Interviewer: The target is the isopropylmalate isomerase large subunit from Lentisphaera: MTINFNGKAMSFDSALSIAELLAYVEVDSQRMGIALCLNLEVLPKETWDNTLLSDQDRIDLVVAAPGG

The starting antibody Fv, with heavy (HC) and light (LC) chains each numbered sequentially, is: VH: QVQLQQSGPEVVKPGASVKMSCKASGYTFTKYPMHWVRQKPGQGLDWIGYILALIDDADYDEKFKGKATLTSDTSTSTAYMELSSLRSEDTAVYYCARQGGLFDFGYGFDYWGQGTLVTVSS VL: DIVMTQSPDSLAVSLGERVTMNCKSSQSILRSFKKKNWLAWYQQKPGQSPKLLIYWESTRASGVPDRFSGSGSGTDFTLTISSVQAEDVAVYYCQQVKGPLTFGGGTKLEIK

A model of the two together, with the target as the first chain:
């Protein structure tokens, strides 16, 4: 599976959730100052644990410093 | 090219409020957090806070809570800071600064506005 | 809060000399993501806004001349200018971006 993460291609052996992607890039999903778009639509934090990524998904992540 | 154009200088009396603007151009406003920084005359840089316009999320350094209010208007790509209950020690240049690094976190501030001078005089 | 301490407060050097200035954090600013110290350096020339020079301790920002370099060990960080030019007259600030953002007090560089 290959996704576009902040304009960079990333590949994974299997499907993963939004929350698992954030853990992989070491972003605390519970912090303030974090927002995420899935395919150009803002995805609410409460859905991140249960939203699975698909091949060619576009993820735009914004993280304000300070980081938690 | 990225530009941050700040509103003009303000001269105000103690107790007043001032609202300044930072108009962004040359990039997608909602993809980059906007920060605000104070520089008192002849002194260093103090971080005030950020606004994440995409979700209208703002946070502040502790000493600016209740002093500064950060807002934005995504339709005009403009960030705002209001400073309330101004005192003479609030005389400073106030900068907006974009947090860089679309692909990477922890980048720092890659573009700065020209600054807004606020003078509080009795 | 993480306190950033810069030294010296000021220095004056001749054109072409190598300059080193220091920044110390009161605690670790290392992030395990990418295993980088989340430290930036800024240049502020007289009457101008700050300009980003270095991020992640040692990564040069776009358009910054090769004579500028950053390094560090533990909580001690260094900005080096290998051959000072007249246009390098400025105050230099370090910044940590790991916690609530803080800047160092600045180091003023002058040409003697």
């Amino acid at each position: 599976m290959t996704i576009n993460f902040n304009g960079k291609a990333m590949s994974f052996d299997s499907a993963l959730s939004i929350a698992e992607l954030l853990a992989y890039v070491e972003v605390d999903s519970q912090r303030m100052g974090i927002a995420l778009c899935l395919n150009l639509e803002v995805l609410p934090k409460e859905t991140w644990d249960n939203t699975l990524l698909s091949d060619q998904d576009r993820i735009d992540l914004v993280v304000a410093a300070p980081g938690g | 090219q990225v530009q941050l154009q700040q509103s003009g200088p303000e001269v105000v009396k103690p107790g007043a409020s001032v609202k300044m603007s930072c108009k962004a151009s040359g990039y997608t406003f909602t993809k980059y957090p906007m920060h605000w920084v104070r520089q008192k005359p002849g002194q260093g840089l103090d971080w005030i806070g950020y606004i994440l316009a995409l979700i209208d999320d703002a946070d502040y350094d502790e000493k600016f809570k209740g002093k500064a209010t950060l807002t934005s208007d995504t339709s005009t790509s403009t960030a705002y800071m209001e400073l309330s209950s101004l005192r003479s020690e609030d005389t400073a240049v106030y900068y907006c600064a974009r947090q860089g690094g679309l692909f990477d976190f922890g980048y720092g501030f890659d573009y700065w506005g020209q600054g807004t001078l606020v003078t509080v005089s009795s | 809060d993480i306190v950033m301490t810069q030294s010296p407060d000021s220095l004056a050097v001749s054109l072409g000399e190598r300059v080193t200035m220091n920044c110390k954090s009161s605690q670790s600013i290392l992030r395990s993501f990418k295993k980088k110290n989340w430290l930036a350096w800024y240049q502020q020339k007289p009457g101008q806004s700050p300009k980003l020079l270095i991020y992640w301790e040692s990564t040069r920002a776009s358009g910054v001349p090769d004579r500028f370099s950053g390094s560090g060990s533990g909580t001690d960080f260094t900005l080096t200018i290998s051959s000072v030019q007249a246009e390098d007259v400025a105050v230099y600030y370090c910044q940590q971006v790991k916690g609530p953002l803080t800047f160092g007090g600045g180091t003023k560089l002058e040409i003697k």

All structures and effects on binding here are computed predictions, not measurements.

Assess whether HC P33Y damages binding to the target.

Designer: It does; predicted binding suffers badly. HC P33, in CDR-H1, rests against target V62 and A64, and with tyrosine there the antibody cannot be placed reliably. The space probably cannot take a large ring.

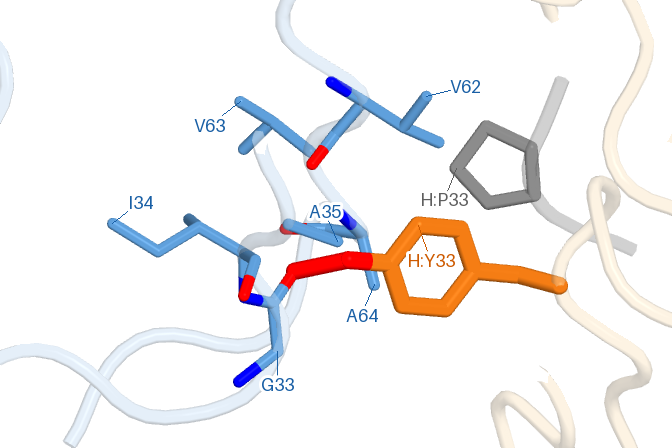
HC P33Y near target V62 and A64, with the old side chain gray, the new one orange and target residues blue. These views use one predicted model apiece and draw its polar contacts as dashes; only those that persist from model to model count as bonds in the text.

Interviewer: Briefly: HC Y50W and binding?

Designer: It improves predicted binding. This CDR-H2 position keeps touching target G33 and A64, but its hydrogen bond moves from the backbone of G33 to that of A65. The indole may suit this small-residue surface better, and HC L102 also gains a backbone hydrogen bond with target V63. This becomes the parent sequence.

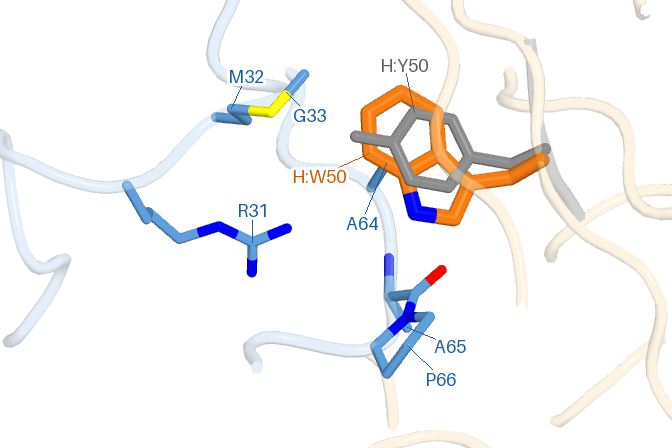
HC Y50W with target G33, A64 and A65.

Interviewer: Is binding impaired by LC F33R+P100A?

Designer: No, it's predicted to be preserved. In CDR-L1, arginine loses the ring's contact with target V25 but forms a salt bridge with E26, perhaps an even trade. In CDR-L3, alanine only grazes target P66 and G68, where proline fits closely. The parent sequence stays.

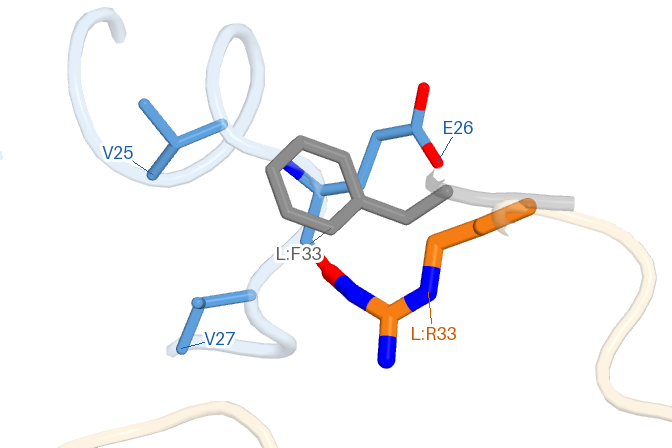
LC F33R with target V25, E26 and V27.

Interviewer: Would you expect HC I55T+F105Y to help this binder engage the target?

Designer: No, modelled engagement seems unaffected, so neither is kept. Threonine in CDR-H2 meets target A35 as isoleucine does. The CDR-H3 ring stays against target V63 and A65, exchanging A64 for P66.

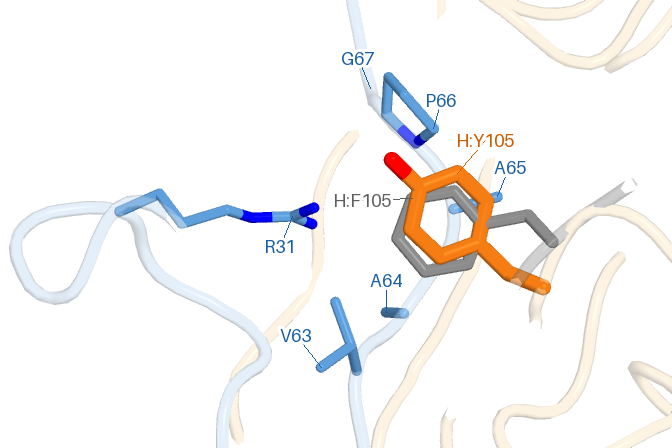
HC F105Y with target V63 through G67.

Interviewer: Assess whether HC L52N damages binding.

Designer: It does, severely, in the prediction. HC L52 in CDR-H2 lies against target G33 and V62, while the mutant has no dependable binding mode. A polar amide is probably a poor match for that nonpolar patch.

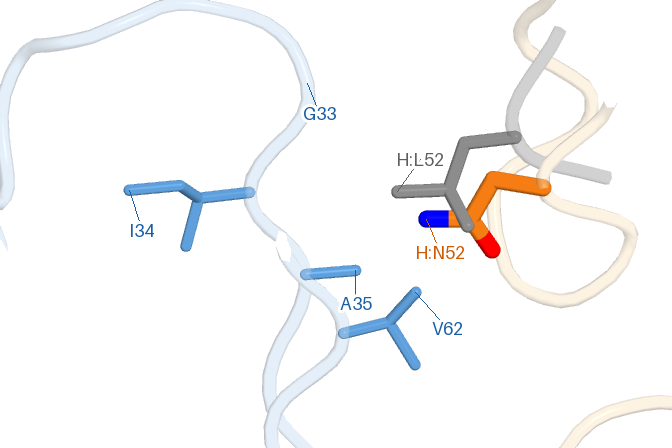
HC L52N with target G33, I34, A35 and V62.

Interviewer: Briefly: LC S32G and binding?

Designer: It impairs predicted binding. The CDR-L1 serine hydrogen-bonds to target E26, whereas glycine makes no lasting contact. Losing the hydroxyl, or loosening the loop, could account for that.

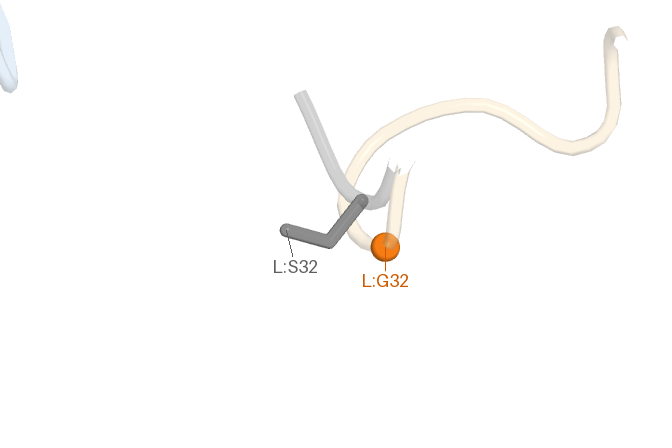
LC S32G, with the old binder laid onto the new pose.

Interviewer: Is binding impaired by HC Q99L+L102F?

Designer: No, computed binding holds, though the antibody shifts. In CDR-H3, leucine cannot make glutamine's side-chain hydrogen bonds to the backbone of target V63 and A65, and the backbone bond at HC 102 moves from target V63 to N6. New hydrogen bonds from HC H35 to target A64 and LC R31 to target V25 may compensate. Neither substitution is carried forward.

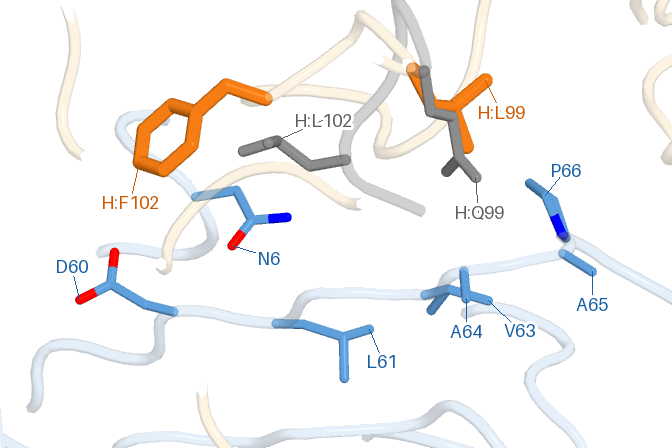
HC Q99L+L102F with target N6, V63, A64 and A65.

Interviewer: Would you expect HC D57E+L102P to help?

Designer: Yes, it's predicted to help. The longer glutamate in CDR-H2 keeps the hydrogen bond to target G33's backbone and also reaches M32. Proline gives up the backbone bond to target V63 and only brushes N6 and L61, but may stiffen CDR-H3. This mutant alone cannot divide the credit, and both enter the parent sequence.

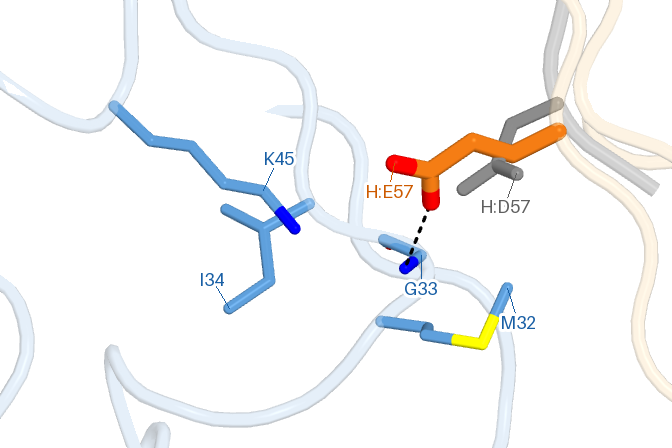
HC D57E with target M32, G33 and K45.

Interviewer: Assess whether HC W50T + LC R31K+G99M damages binding.

Designer: It does; predicted binding falls sharply, and no credible complex emerges. In the parent sequence, HC W50 covers target M32, G33 and A64, LC R31 forms a salt bridge with target E26, and LC G99 sits near target P66. Removing the indole or crowding CDR-L3 could be responsible, but the effects cannot be separated.

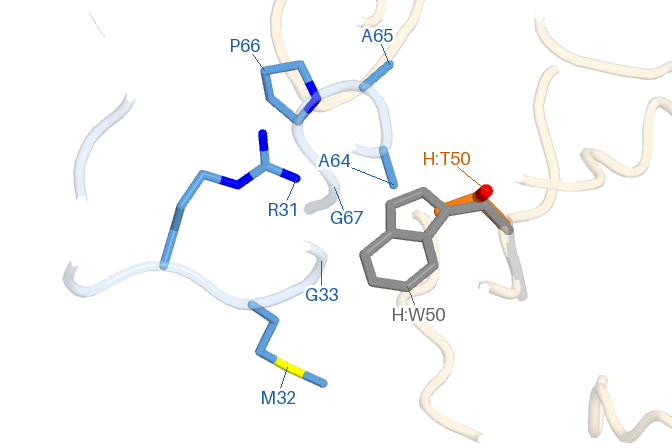
HC W50T laid onto the earlier design's pose, with target M32, G33, A64 and A65.

Interviewer: Briefly: HC K31M + LC R31Y and binding?

Designer: Modelled binding improves. Methionine in CDR-H1 removes a positive charge near target R58, plausibly easing repulsion. Tyrosine in CDR-L1 hydrogen-bonds to the backbone of target V25, replacing arginine's bonds to E26, and LC S32 lets go of E26 too. HC F103 gains contacts with target N6 and D60. The pair joins the parent sequence.

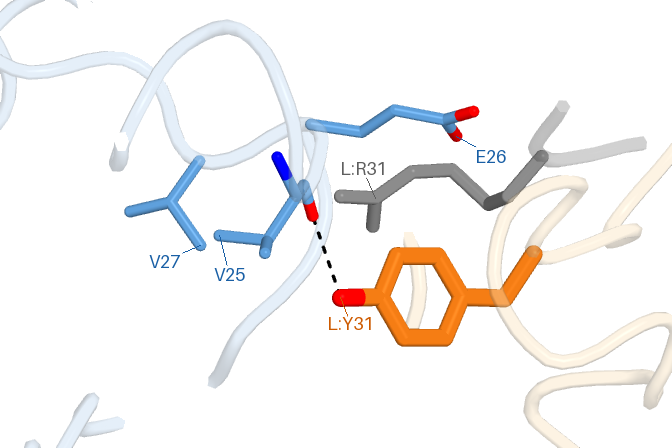
LC R31Y with target V25, E26 and V27.

Interviewer: Is binding impaired by HC P33W+L52S+L54G?

Designer: Yes, it's predicted to be heavily impaired. HC P33 and L52 meet target V62, and HC L54 lies against target A35 and V42; the mutant has no trustworthy placement. It adds bulk in CDR-H1 while stripping hydrophobic surface from CDR-H2, and either could spoil the fit.

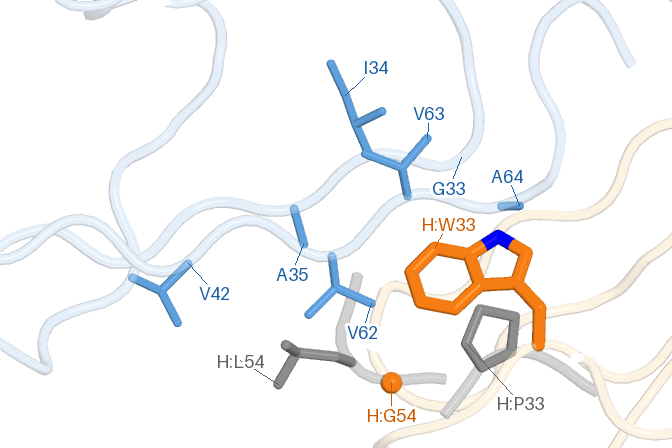
HC P33W+L54G with target A35, V42, V62 and A64.

Interviewer: Would you expect HC F103K + LC Y31H to help?

Designer: No, it's expected to hinder engagement. HC F103 in CDR-H3 spans target N6, D60 and V62, whereas lysine scarcely reaches N6. Histidine loses tyrosine's hydrogen bond to target V25. Either loss may contribute.

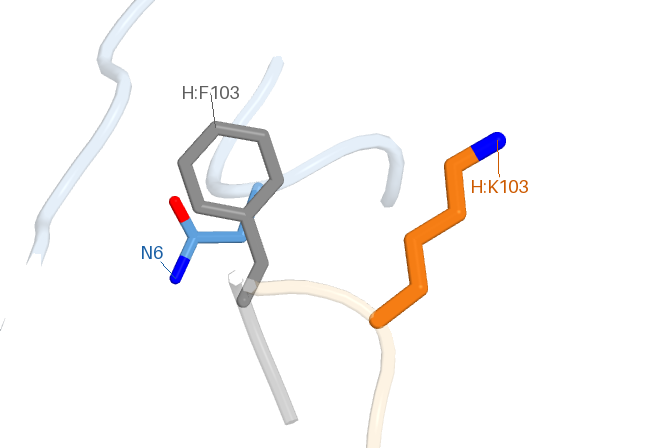
HC F103K with target N6, the old binder laid onto the new pose.

Interviewer: Assess whether HC P33W alone damages binding.

Designer: It does; computed binding suffers greatly. Proline's fit against target V62 and A64 gives way to an uncertain pose, even with the CDR-H2 leucines intact. Since tyrosine does the same, the likely cause is too little room, though proline may also shape the loop.

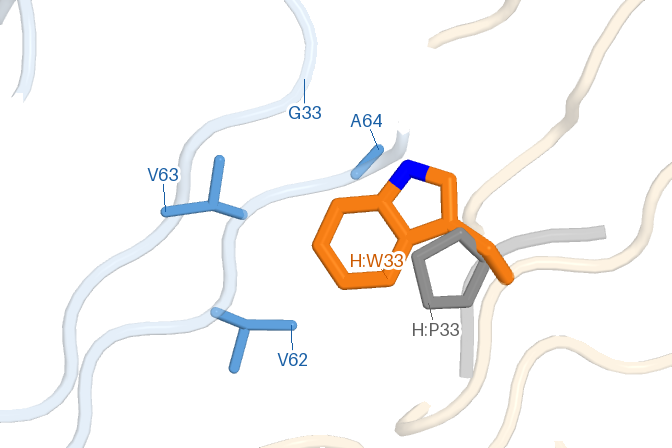
HC P33W with target G33, V62, V63 and A64.

Interviewer: Briefly: LC I29L+V97S+L101I and binding?

Designer: They improve it in the prediction. In CDR-L3, valine only skims target A65 and P66, while serine's backbone hydrogen-bonds to that of target G67. Perhaps the smaller side chain lets the loops approach. LC 101 stays against target A65, and LC 29 has no persistent contact either way. All three pass into the parent sequence, their separate contributions unknown.

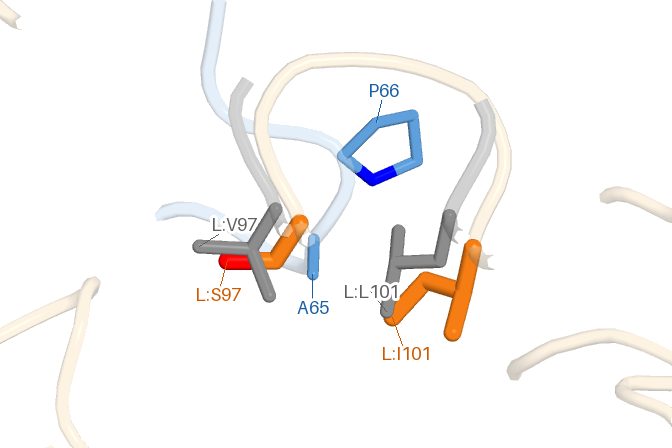
LC V97S+L101I with target A65 and P66.

Interviewer: Is binding impaired by HC P102L?

Designer: Yes, predicted binding is impaired. In this parent sequence, proline rests on target V62, and the restored leucine only grazes L61 and V62. HC F105 also loses target V27. This reversal shows proline contributing in its own right here, possibly by holding CDR-H3 in shape, so it stays.

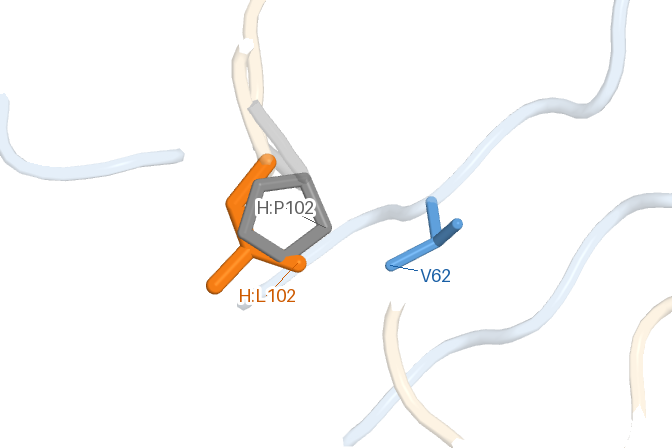
HC P102L with target V62.

Interviewer: Would you expect HC T28D+A58T + LC K34L to help?

Designer: No, predicted engagement is about the same. HC 28 makes no stable contact before or after, and HC 58 stays at the fringe of target M32. LC K34L removes a positive charge near target K8, yet the combination gains nothing and is not kept.

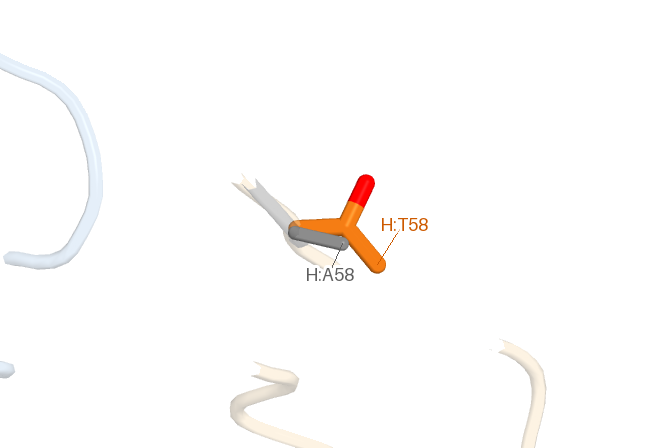
Close-up of HC A58T.

Interviewer: Assess whether HC Y32H + LC K98S damages binding.

Designer: It doesn't; modelled binding is stable. Neither residue at HC 32 holds onto the target. In CDR-L3, serine loses lysine's backbone hydrogen bond with target G68, and HC W50 loses its bond to target A65, while LC W38 gains target P66. The contacts don't clearly explain the tolerance. The parent sequence is unchanged.

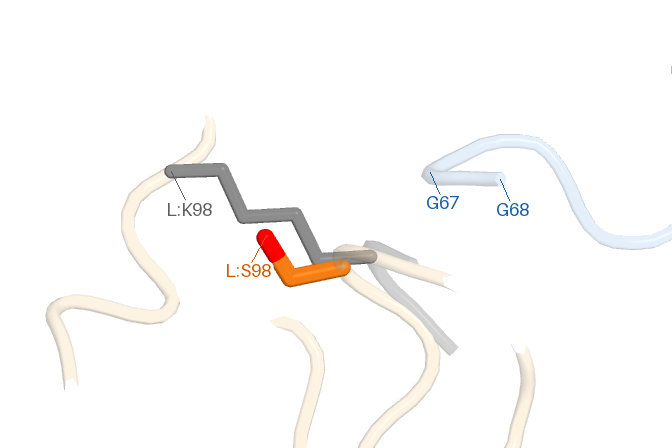
LC K98S with target G67 and G68.

Interviewer: Which design comes out best overall?

Designer: The one carrying HC K31M+Y50W+D57E+L102P and LC I29L+R31Y+V97S+L101I. It has a confidently modelled interface and is predicted to bind far better than the start. Its sequence is: VH: QVQLQQSGPEVVKPGASVKMSCKASGYTFTMYPMHWVRQKPGQGLDWIGWILALIDEADYDEKFKGKATLTSDTSTSTAYMELSSLRSEDTAVYYCARQGGPFDFGYGFDYWGQGTLVTVSS VL: DIVMTQSPDSLAVSLGERVTMNCKSSQSLLYSFKKKNWLAWYQQKPGQSPKLLIYWESTRASGVPDRFSGSGSGTDFTLTISSVQAEDVAVYYCQQSKGPITFGGGTKLEIK

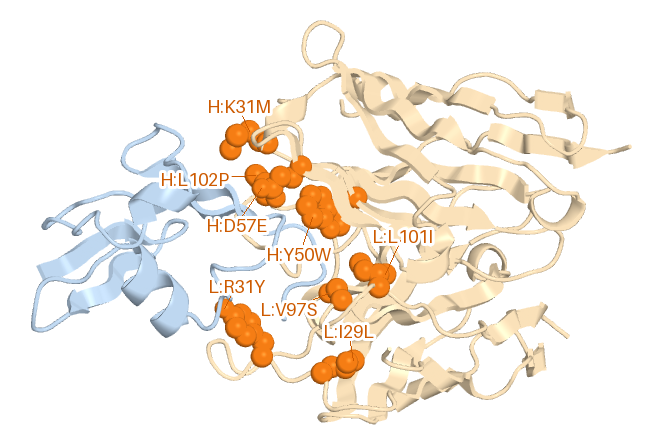
The final complex, with the target pale blue, the binder pale orange and side chains that differ from the start as orange spheres.

Interviewer: What does this target want from a binder?

Designer: The predictions favor nonpolar packing and hydrogen bonds to exposed backbone, centered on target M32 to A35 and V62 to A65. That means compact prolines at HC 33 and 102, tryptophan at HC 50 and hydrophobic leucine at HC 52. Aromatic rings at HC 103 and 105 extend the packing, although neither position is changed alone.

Around that core, the favored combinations include glutamate at HC 57, which in the final design reaches target G33's backbone and forms a salt bridge with K45, and an uncharged HC 31. They also include tyrosine at LC 31 for target V25's backbone and a small serine at LC 97 beside target G67.

The predictions argue against large aromatics at HC 33, a polar amide at HC 52 and a return to leucine at HC 102. Glycine at LC 32 is also disfavored, at least while the serine there bonds to target E26.